# Reading a nanobody interface, mutation by mutation

The target is a DUF1273 domain-containing protein from Clostridia, or possibly one domain of it. The site combines strands, loops and helices, and mixes hydrophobic side chains with charged, mostly acidic ones.

Target sequence: MITCTFAGHREVFGSCTQKIENALETLIENEDTLYCYVGGMGEFDGFSAAAVRNLKRKYPNKEIRLTLVLPYMQQKLNEYKEYYETSFDDILIPAELAEIHYKRAIPARNRWLVDNSDYLIAMVWRDFGGAYTTLRYAQKQGKKIILLER

The binder is a 125-residue nanobody.

Starting sequence: QVQLVESGGGSVQAGGSLRLSCAASGSTFSIYTTGWFRQAPGKEREGVAALLTRFGITYYADSVKGRFTVSLDNAKNTVYLQMNSLKPEDTALYYCAASTDIILLFRTASRYQYWGQGTQVTVSA

The predicted pose of the binder on its target:
């Protein structure tokens, strides 16, 4: 079993879904189970989720799971309930984040994603911002990192 | 450690009512989601209802909406499932389950760490 999360800059141009798919395919060559965690609904998170869904369709005999991990309750979950129920295998707010102040919640969620994953698939081309911070944290924690080119 | 004990099951005729109880003991402060599941003979276990304990938010399966109600008694650490207008298809072994996480897709049984033993509900025609 392999666990994977994702980090990339919000202003990613062009589709990177295929690059993410290729990276995920290398992880499952000799594995039947892949659990993927995505955070927010930024563009890179959207491409990452799409890549995981493509793998689920391509490999129906493998256990491929897509979990949305939120830092706090969000109103849009109620407004678009059916979409979220059909788009993810699971949606959770980890207990560690439930009482945390909202200004600290997103960085803490990003650390949770890294801490609960074997691999980080990253598309980071700036040396600042949330995706860069997540990458640096993953490097500090000794996680396996797959860096994608723009 | 959390322990869950269901009670209140039994036999009732169609159209009747039952109230199930799920009494929690131990480290109950850490529980953020309580769910009710049921399993009929020869069928897969299914999520019936859930309560996000600290937020008071409830979820229901479509098959039970308007008939079942989840409530919490904080003083007794007990979650109730009020079941009204019962039908023969509601016959099942009912489980309560609890999670230390906030579970937004309440039917995902693998996210619940603690489970009760189950209580039988039988609804005769």
């Amino acid at each position: 079993m392999i666990t994977c999360t994702f980090a990339g800059h919000r202003e990613v141009f062009g589709s990177c879904t295929q690059k993410i798919e290729n990276a995920l395919e290398t992880l499952i060559e000799n594995e039947d189970t892949l659990y993927c965690y995505v955070g927010g609904m930024g563009e890179f998170d959207g491409f990452s989720a799409a890549a995981v869904r493509n793998l689920k369709r391509k490999y129906p005999n493998k256990e491929i799971r897509l979990t949305l991990v939120l830092p706090y309750m969000q109103q849009k979950l109620n407004e678009y309930k059916e979409y979220y129920e059909t788009s993810f295998d699971d949606i959770l707010i980890p207990a560690e984040l439930a009482e945390i102040h909202y200004k600290r919640a997103i960085p803490a969620r990003n650390r949770w994603l890294v801490d609960n994953s074997d691999y980080l698939i990253a598309m980071v081309w700036r040396d600042f911002g949330g995706a860069y911070t997540t990458l640096r944290y993953a490097q500090k924690q000794g996680k396996k990192i797959i860096l994608l080119e723009r | 450690q959390v322990q869950l004990v269901e009670s209140g099951g039994g036999s009732v005729q169609a159209g009747g009512s039952l109230r199930l109880s799920c009494a929690a003991s131990g480290s109950t402060f850490s529980i953020y989601t309580t769910g009710w599941f049921r399993q009929a003979p020869g069928k897969e276990r299914e999520g019936v209802a859930a309560l996000l304990t600290r937020f008071g938010i409830t979820y229901y399966a479509d098959s039970v909406k308007g008939r079942f109600t989840v409530s919490l008694d904080n003083a007794k650490n007990t979650v109730y499932l009020q079941m009204n207008s019962l039908k023969p298809e509601d016959t099942a072994l009912y489980y309560c389950a609890a999670s230390t996480d906030i579970i937004l897709l309440f039917r995902t049984a693998s996210r619940y760490q603690y489970w009760g033993q189950g209580t039988q509900v039988t609804v005769s025609a």

Numbering runs sequentially along each chain, without an antibody scheme. All structures and binding outcomes here are computed, not measured. Each trial mutates the incumbent, the best binder so far, and is compared with it.

## 1. F55Y

Binder F55, in CDR2, rests against target M73. Is F55Y predicted to bind less or more avidly than the incumbent?

Prediction: More avidly, and F55Y is kept. Tyrosine preserves the aromatic contact with the methionine. Its hydroxyl finds no new partner, so the contacts leave the gain unexplained.

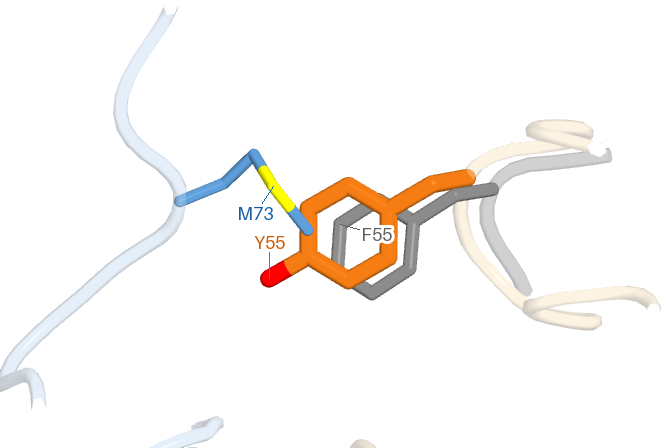
F55Y beside target M73, with the old side chain gray, the new one orange and target residues blue. These views use one predicted model apiece and draw its polar contacts as dashes; only those that persist from model to model count as bonds in the text.

## 2. L52W and L104I

Binder L52 (CDR2) grazes target M73. Binder L104 (CDR3) lies against target M73, I91 and I93, with a backbone hydrogen bond to I91. Does the double mutant bind more tightly in the model?

Prediction: No, far more weakly. No reliable complex emerges, and this trial alone cannot separate the two mutations.

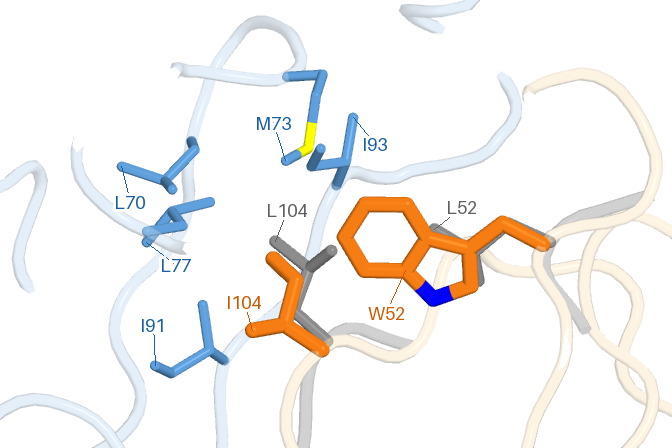
L52W and L104I with target L70, M73, L77, I91 and I93.

## 3. I102V

In CDR3, binder I102 meets target I93 through packing and a backbone hydrogen bond. Does I102V improve, impair or maintain binding?

Prediction: Likely maintains, so the incumbent stays. Valine keeps both interactions, suggesting isoleucine's extra carbon is dispensable. Binder D101 also picks up target P94.

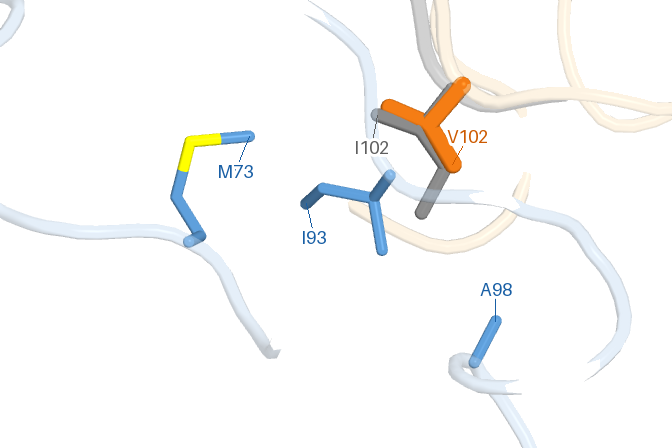
I102V with target M73, I93 and A98.

## 4. R111T

Binder R111, in CDR3, packs against target D90 and forms a salt bridge with it. Say we engineer in R111T: gain, loss or no real change?

Prediction: A large loss, with no trustworthy pose. Short, neutral threonine cannot make that salt bridge, which probably helps anchor the loop.

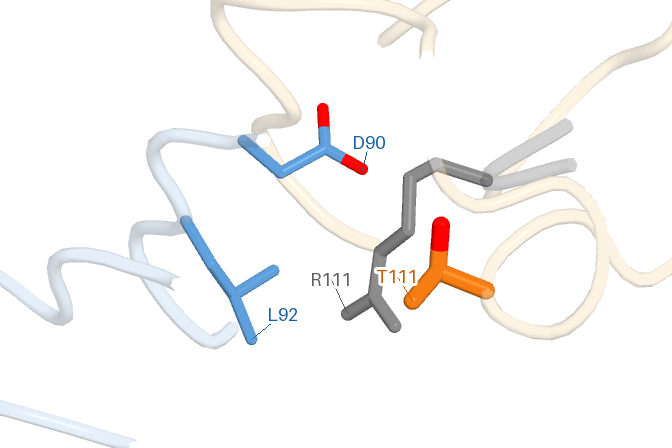
R111T with target D90 and L92.

## 5. T108R

Binder T108, in CDR3, brushes target R65, D89 and D90. Should we expect T108R to bind less or more avidly?

Prediction: Much less avidly, and the model cannot place the binder with confidence. Despite the nearby aspartates, arginine may be too bulky here, or be repelled by target R65.

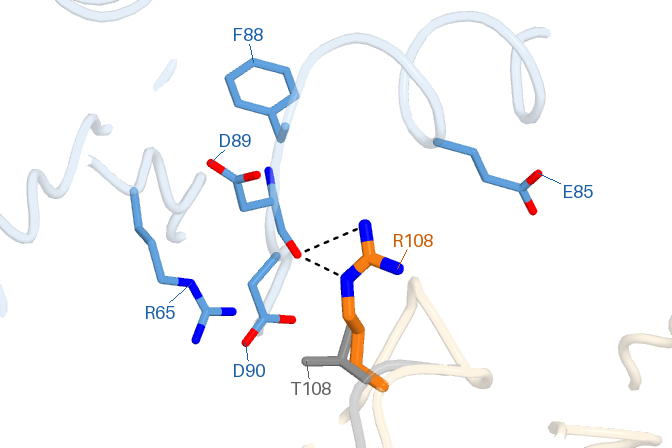
T108R with target R65, E85, F88, D89 and D90.

## 6. S110T

Binder S110, in CDR3, only just reaches target R65. Is S110T predicted to bind more tightly?

Prediction: No, binding is essentially unchanged, and serine stays. Threonine makes the same glancing contact, so its added methyl seems to contribute little.

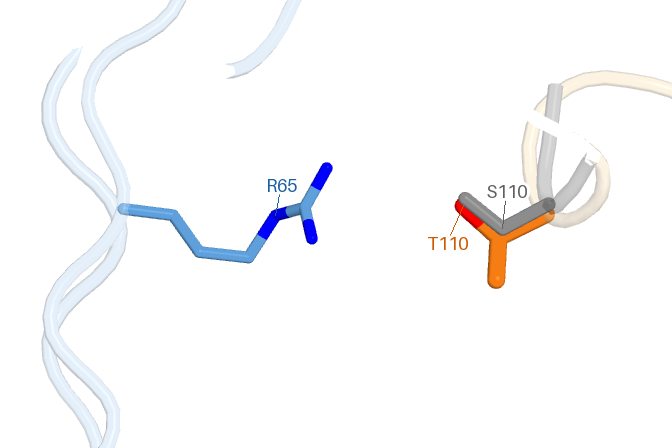
S110T beside target R65.

## 7. L104I

Binder L104 still touches target M73, I91 and I93. On its own, does L104I improve, impair or maintain binding?

Prediction: Likely improves, and it joins the incumbent. Isoleucine trades target I93 for L77, keeping M73, I91 and the backbone bond, while binder R111 gains target L92. Branching nearer the backbone may suit this strand-like pairing. The result also points to L52W as the problem in trial 2.

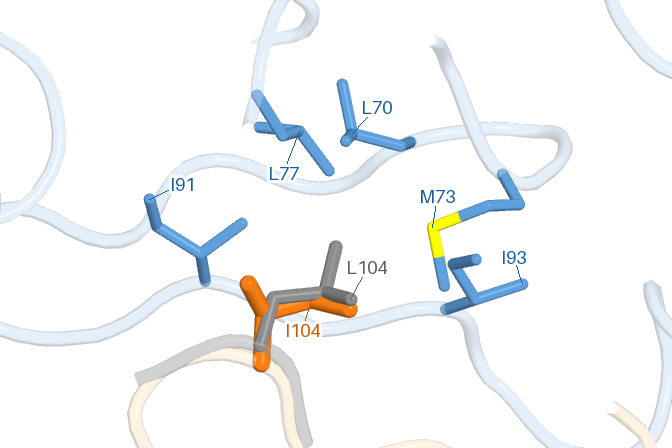
L104I with target L70, M73, L77, I91 and I93.

## 8. R111K

Binder R111 now hydrogen-bonds to target T67, lies against D90 and L92, and salt-bridges D90. Suppose we make R111K: gain, loss or no real change?

Prediction: A large loss, leaving no dependable pose. Positive charge alone appears insufficient. Arginine's broad guanidinium group can probably bridge target T67 and D90 in a way lysine's amine cannot.

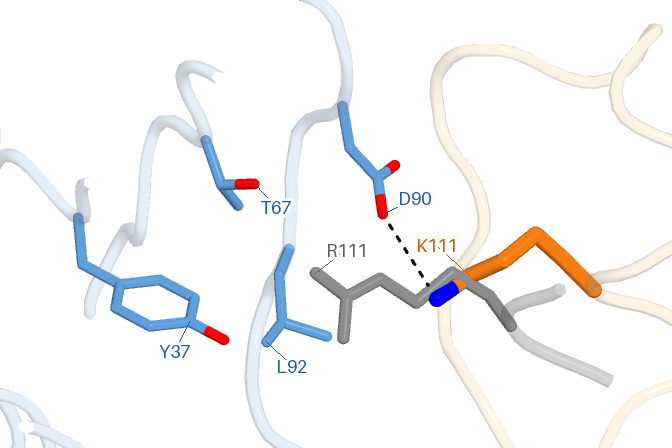
R111K with target Y37, T67, D90 and L92.

## 9. Y32I and T108N

Binder Y32, in CDR1, covers target A95 and A98, while binder T108 skims target R65, D89 and D90. Is this pair of mutations expected to bind less or more avidly?

Prediction: Far less avidly. The complex becomes uncertain, and either mutation, or both, could be responsible.

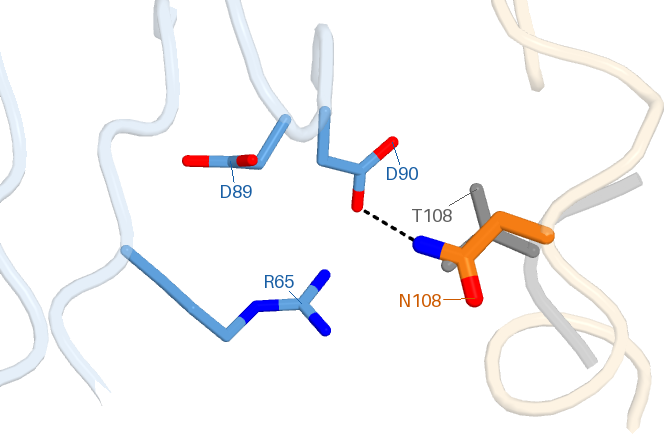
T108N with target R65, D89 and D90.

## 10. T100K

Binder T100, in CDR3, has only a faint contact with target A95. Does T100K bind more tightly in the model?

Prediction: Yes, and it is carried forward. Lysine's contact is just as faint, but neighboring D101 now packs against target P94. A subtle loop adjustment or attraction to the acidic site might explain the gain.

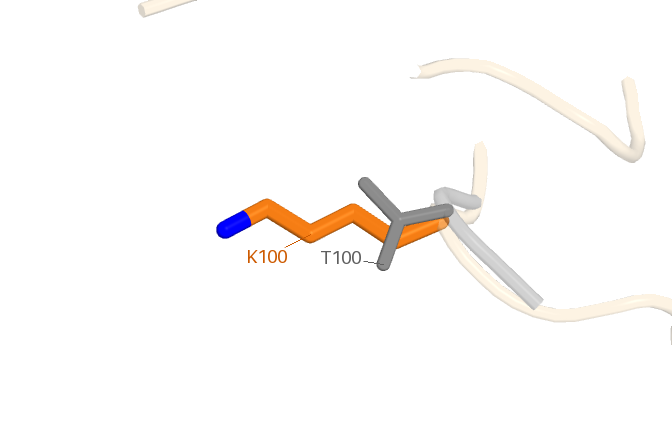
T100K, with no target residue near enough to be drawn.

## 11. R111N

Binder R111 engages target T67, D90 and L92. Does R111N improve, impair or maintain binding?

Prediction: Likely impairs, severely. Asparagine manages only a hydrogen bond to target D90, and binder D101 loses target P94. It apparently lacks the reach and charge to substitute for arginine.

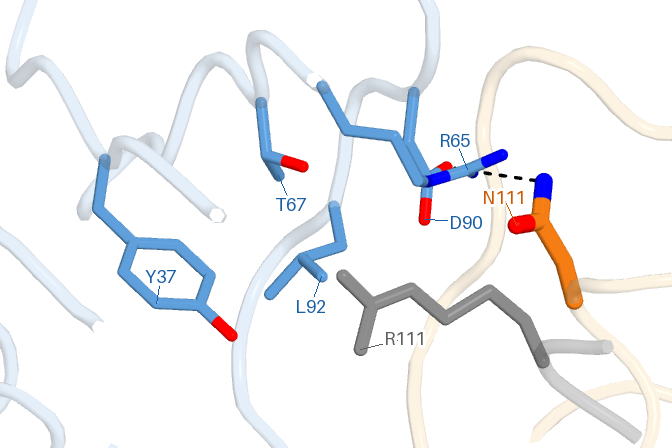
R111N with target Y37, R65, T67, D90 and L92.

## 12. Y32D and L52P

Binder Y32 covers target A95 and A98 and hydrogen-bonds to target E99. Binder L52 grazes target M73. Say we introduce Y32D and L52P: gain, loss or no real change?

Prediction: A large loss, without a credible pose. Aspartate could repel target E99, and proline could distort CDR2, but neither effect is isolated.

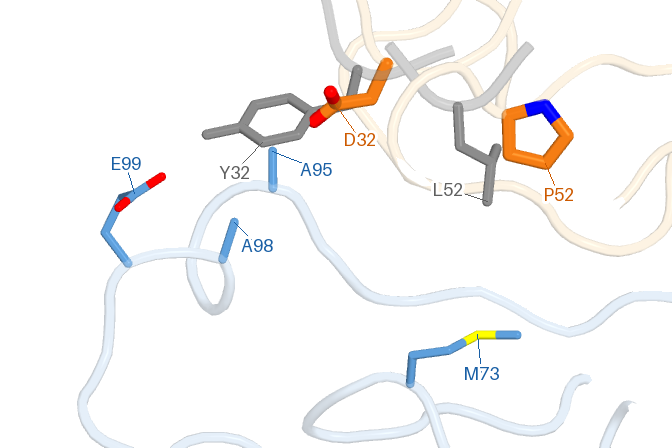
Y32D and L52P with target M73, A95, A98 and E99.

## 13. Y32F and Y55T

Binder Y32 contacts target A95, A98 and E99, and binder Y55 leans on target M73. Is the double mutant predicted to bind less or more avidly?

Prediction: Much less avidly. Phenylalanine touches all three partners but cannot make the hydrogen bond, and threonine makes no lasting target contact. Either loss could matter.

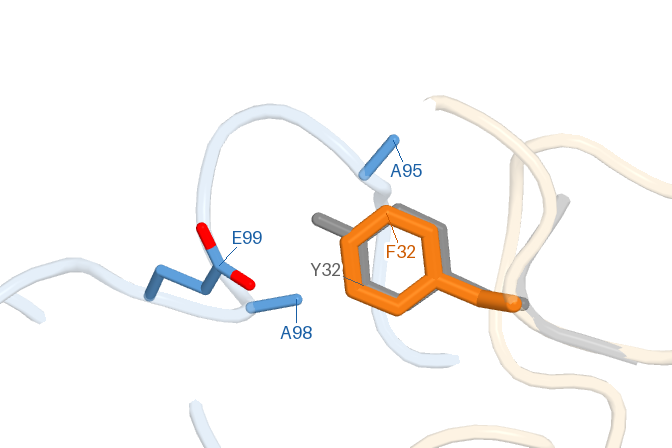
Y32F with target A95, A98 and E99.

## 14. S99A and I102V

Binder S99, in CDR3, has no stable target contact, while binder I102 pairs with target I93. Are S99A and I102V together expected to bind more tightly?

Prediction: Yes, far more tightly, and both are kept. Their contacts are unchanged and do not explain the gain. Since I102V was neutral in trial 3, alanine may help shape the loop, alone or with valine, but S99A is untested by itself.

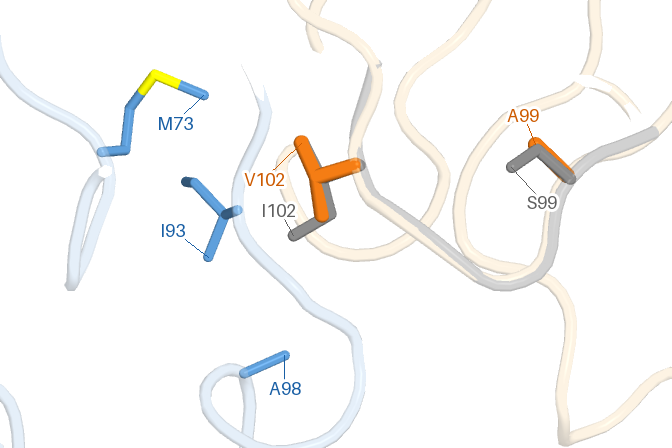
S99A and I102V with target M73, I93 and A98.

## 15. L105F

Binder L105, in CDR3, nestles against target E85, D90 and I91. Does L105F improve, impair or maintain binding?

Prediction: Likely impairs, by a wide margin. Phenylalanine adds target D89, but the incumbent's contacts elsewhere suffer. Binder I57 loses target M73, and binder T108 loses its packing against target D90 and its hydrogen bond to the D89 backbone. The larger ring probably pushes the binder out of position.

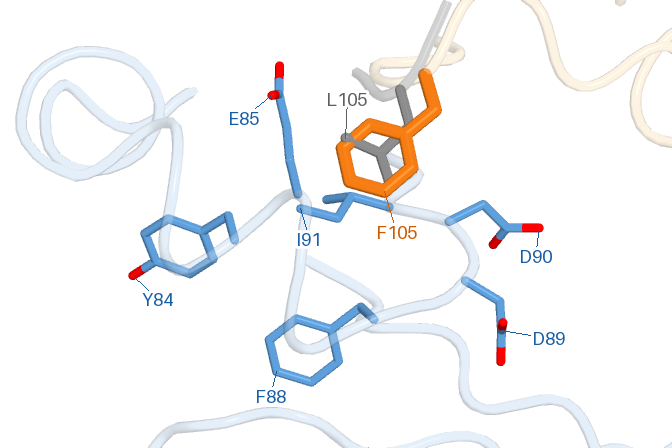
L105F with target Y84, E85, F88, D89, D90 and I91.

## 16. Y32S

Binder Y32 still covers target A95 and A98 and bonds to E99. Suppose we make Y32S: gain, loss or no real change?

Prediction: No real change, so tyrosine stays. Serine holds no steady contact, and binder I57 slips off target M73. The tyrosine therefore seems dispensable in this design, which shifts suspicion toward Y55T in trial 13 and possibly the partner mutations in trials 9 and 12.

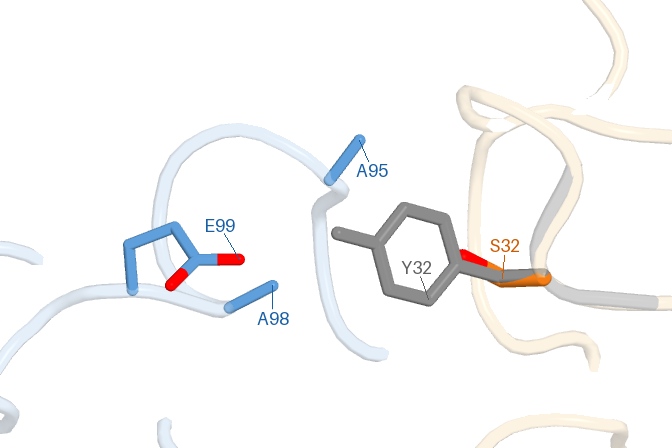
Y32S with target A95, A98 and E99.

## 17. R111T

Binder R111 retains its contacts with target T67, D90 and L92. In the current incumbent, is R111T predicted to bind less or more avidly?

Prediction: Less avidly. Threonine merely packs against target D90, and binder T108 loses its hold on target D89 and D90. The penalty is milder than in trial 4, perhaps because the mutations kept since then support the pose.

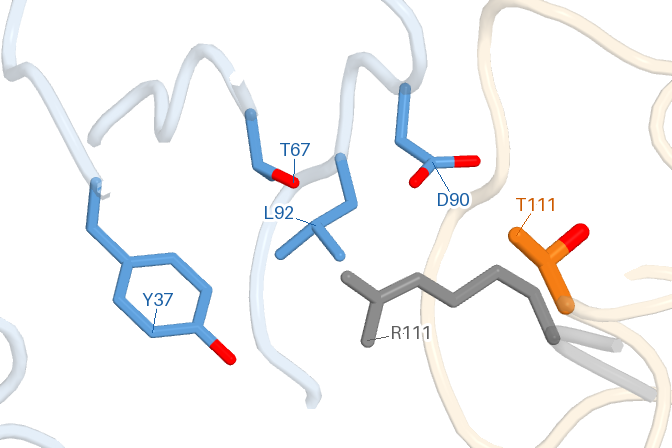
R111T with target Y37, T67, D90 and L92.

## What this target wants

The best design comes from trial 14 and carries F55Y, S99A, T100K, I102V and L104I. Its modelled interface is confident, and it is predicted to bind far better than the start.

Final sequence: QVQLVESGGGSVQAGGSLRLSCAASGSTFSIYTTGWFRQAPGKEREGVAALLTRYGITYYADSVKGRFTVSLDNAKNTVYLQMNSLKPEDTALYYCAAAKDVIILFRTASRYQYWGQGTQVTVSA

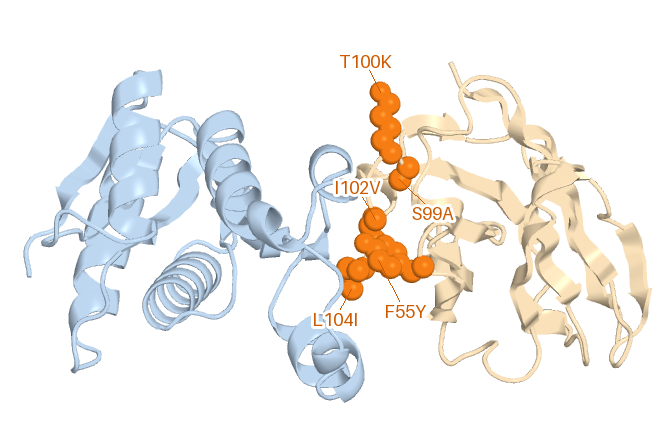
The final complex, with the target pale blue, the binder pale orange and side chains that differ from the start as orange spheres.

The predictions favor a CDR3 that pairs backbone to backbone with target I91 and I93. On the binder, that goes with a branched hydrophobic residue at 102, isoleucine at 104, and leucine rather than a larger ring at 105. Arginine at 111, spanning target T67, D90 and L92, beats every replacement tried.

The models also favor binder tyrosine at 55 against target M73, lysine at 100, and alanine at 99 alongside valine at 102. Binder R54 salt-bridges target E99 and binder D101 bonds to the backbone of target A95, though neither is tested. Binder positions 32 and 110 tolerate serine and threonine, respectively.

The predictions argue against bulk at binder positions 52 and 105, arginine at 108, and replacing R111, even with lysine.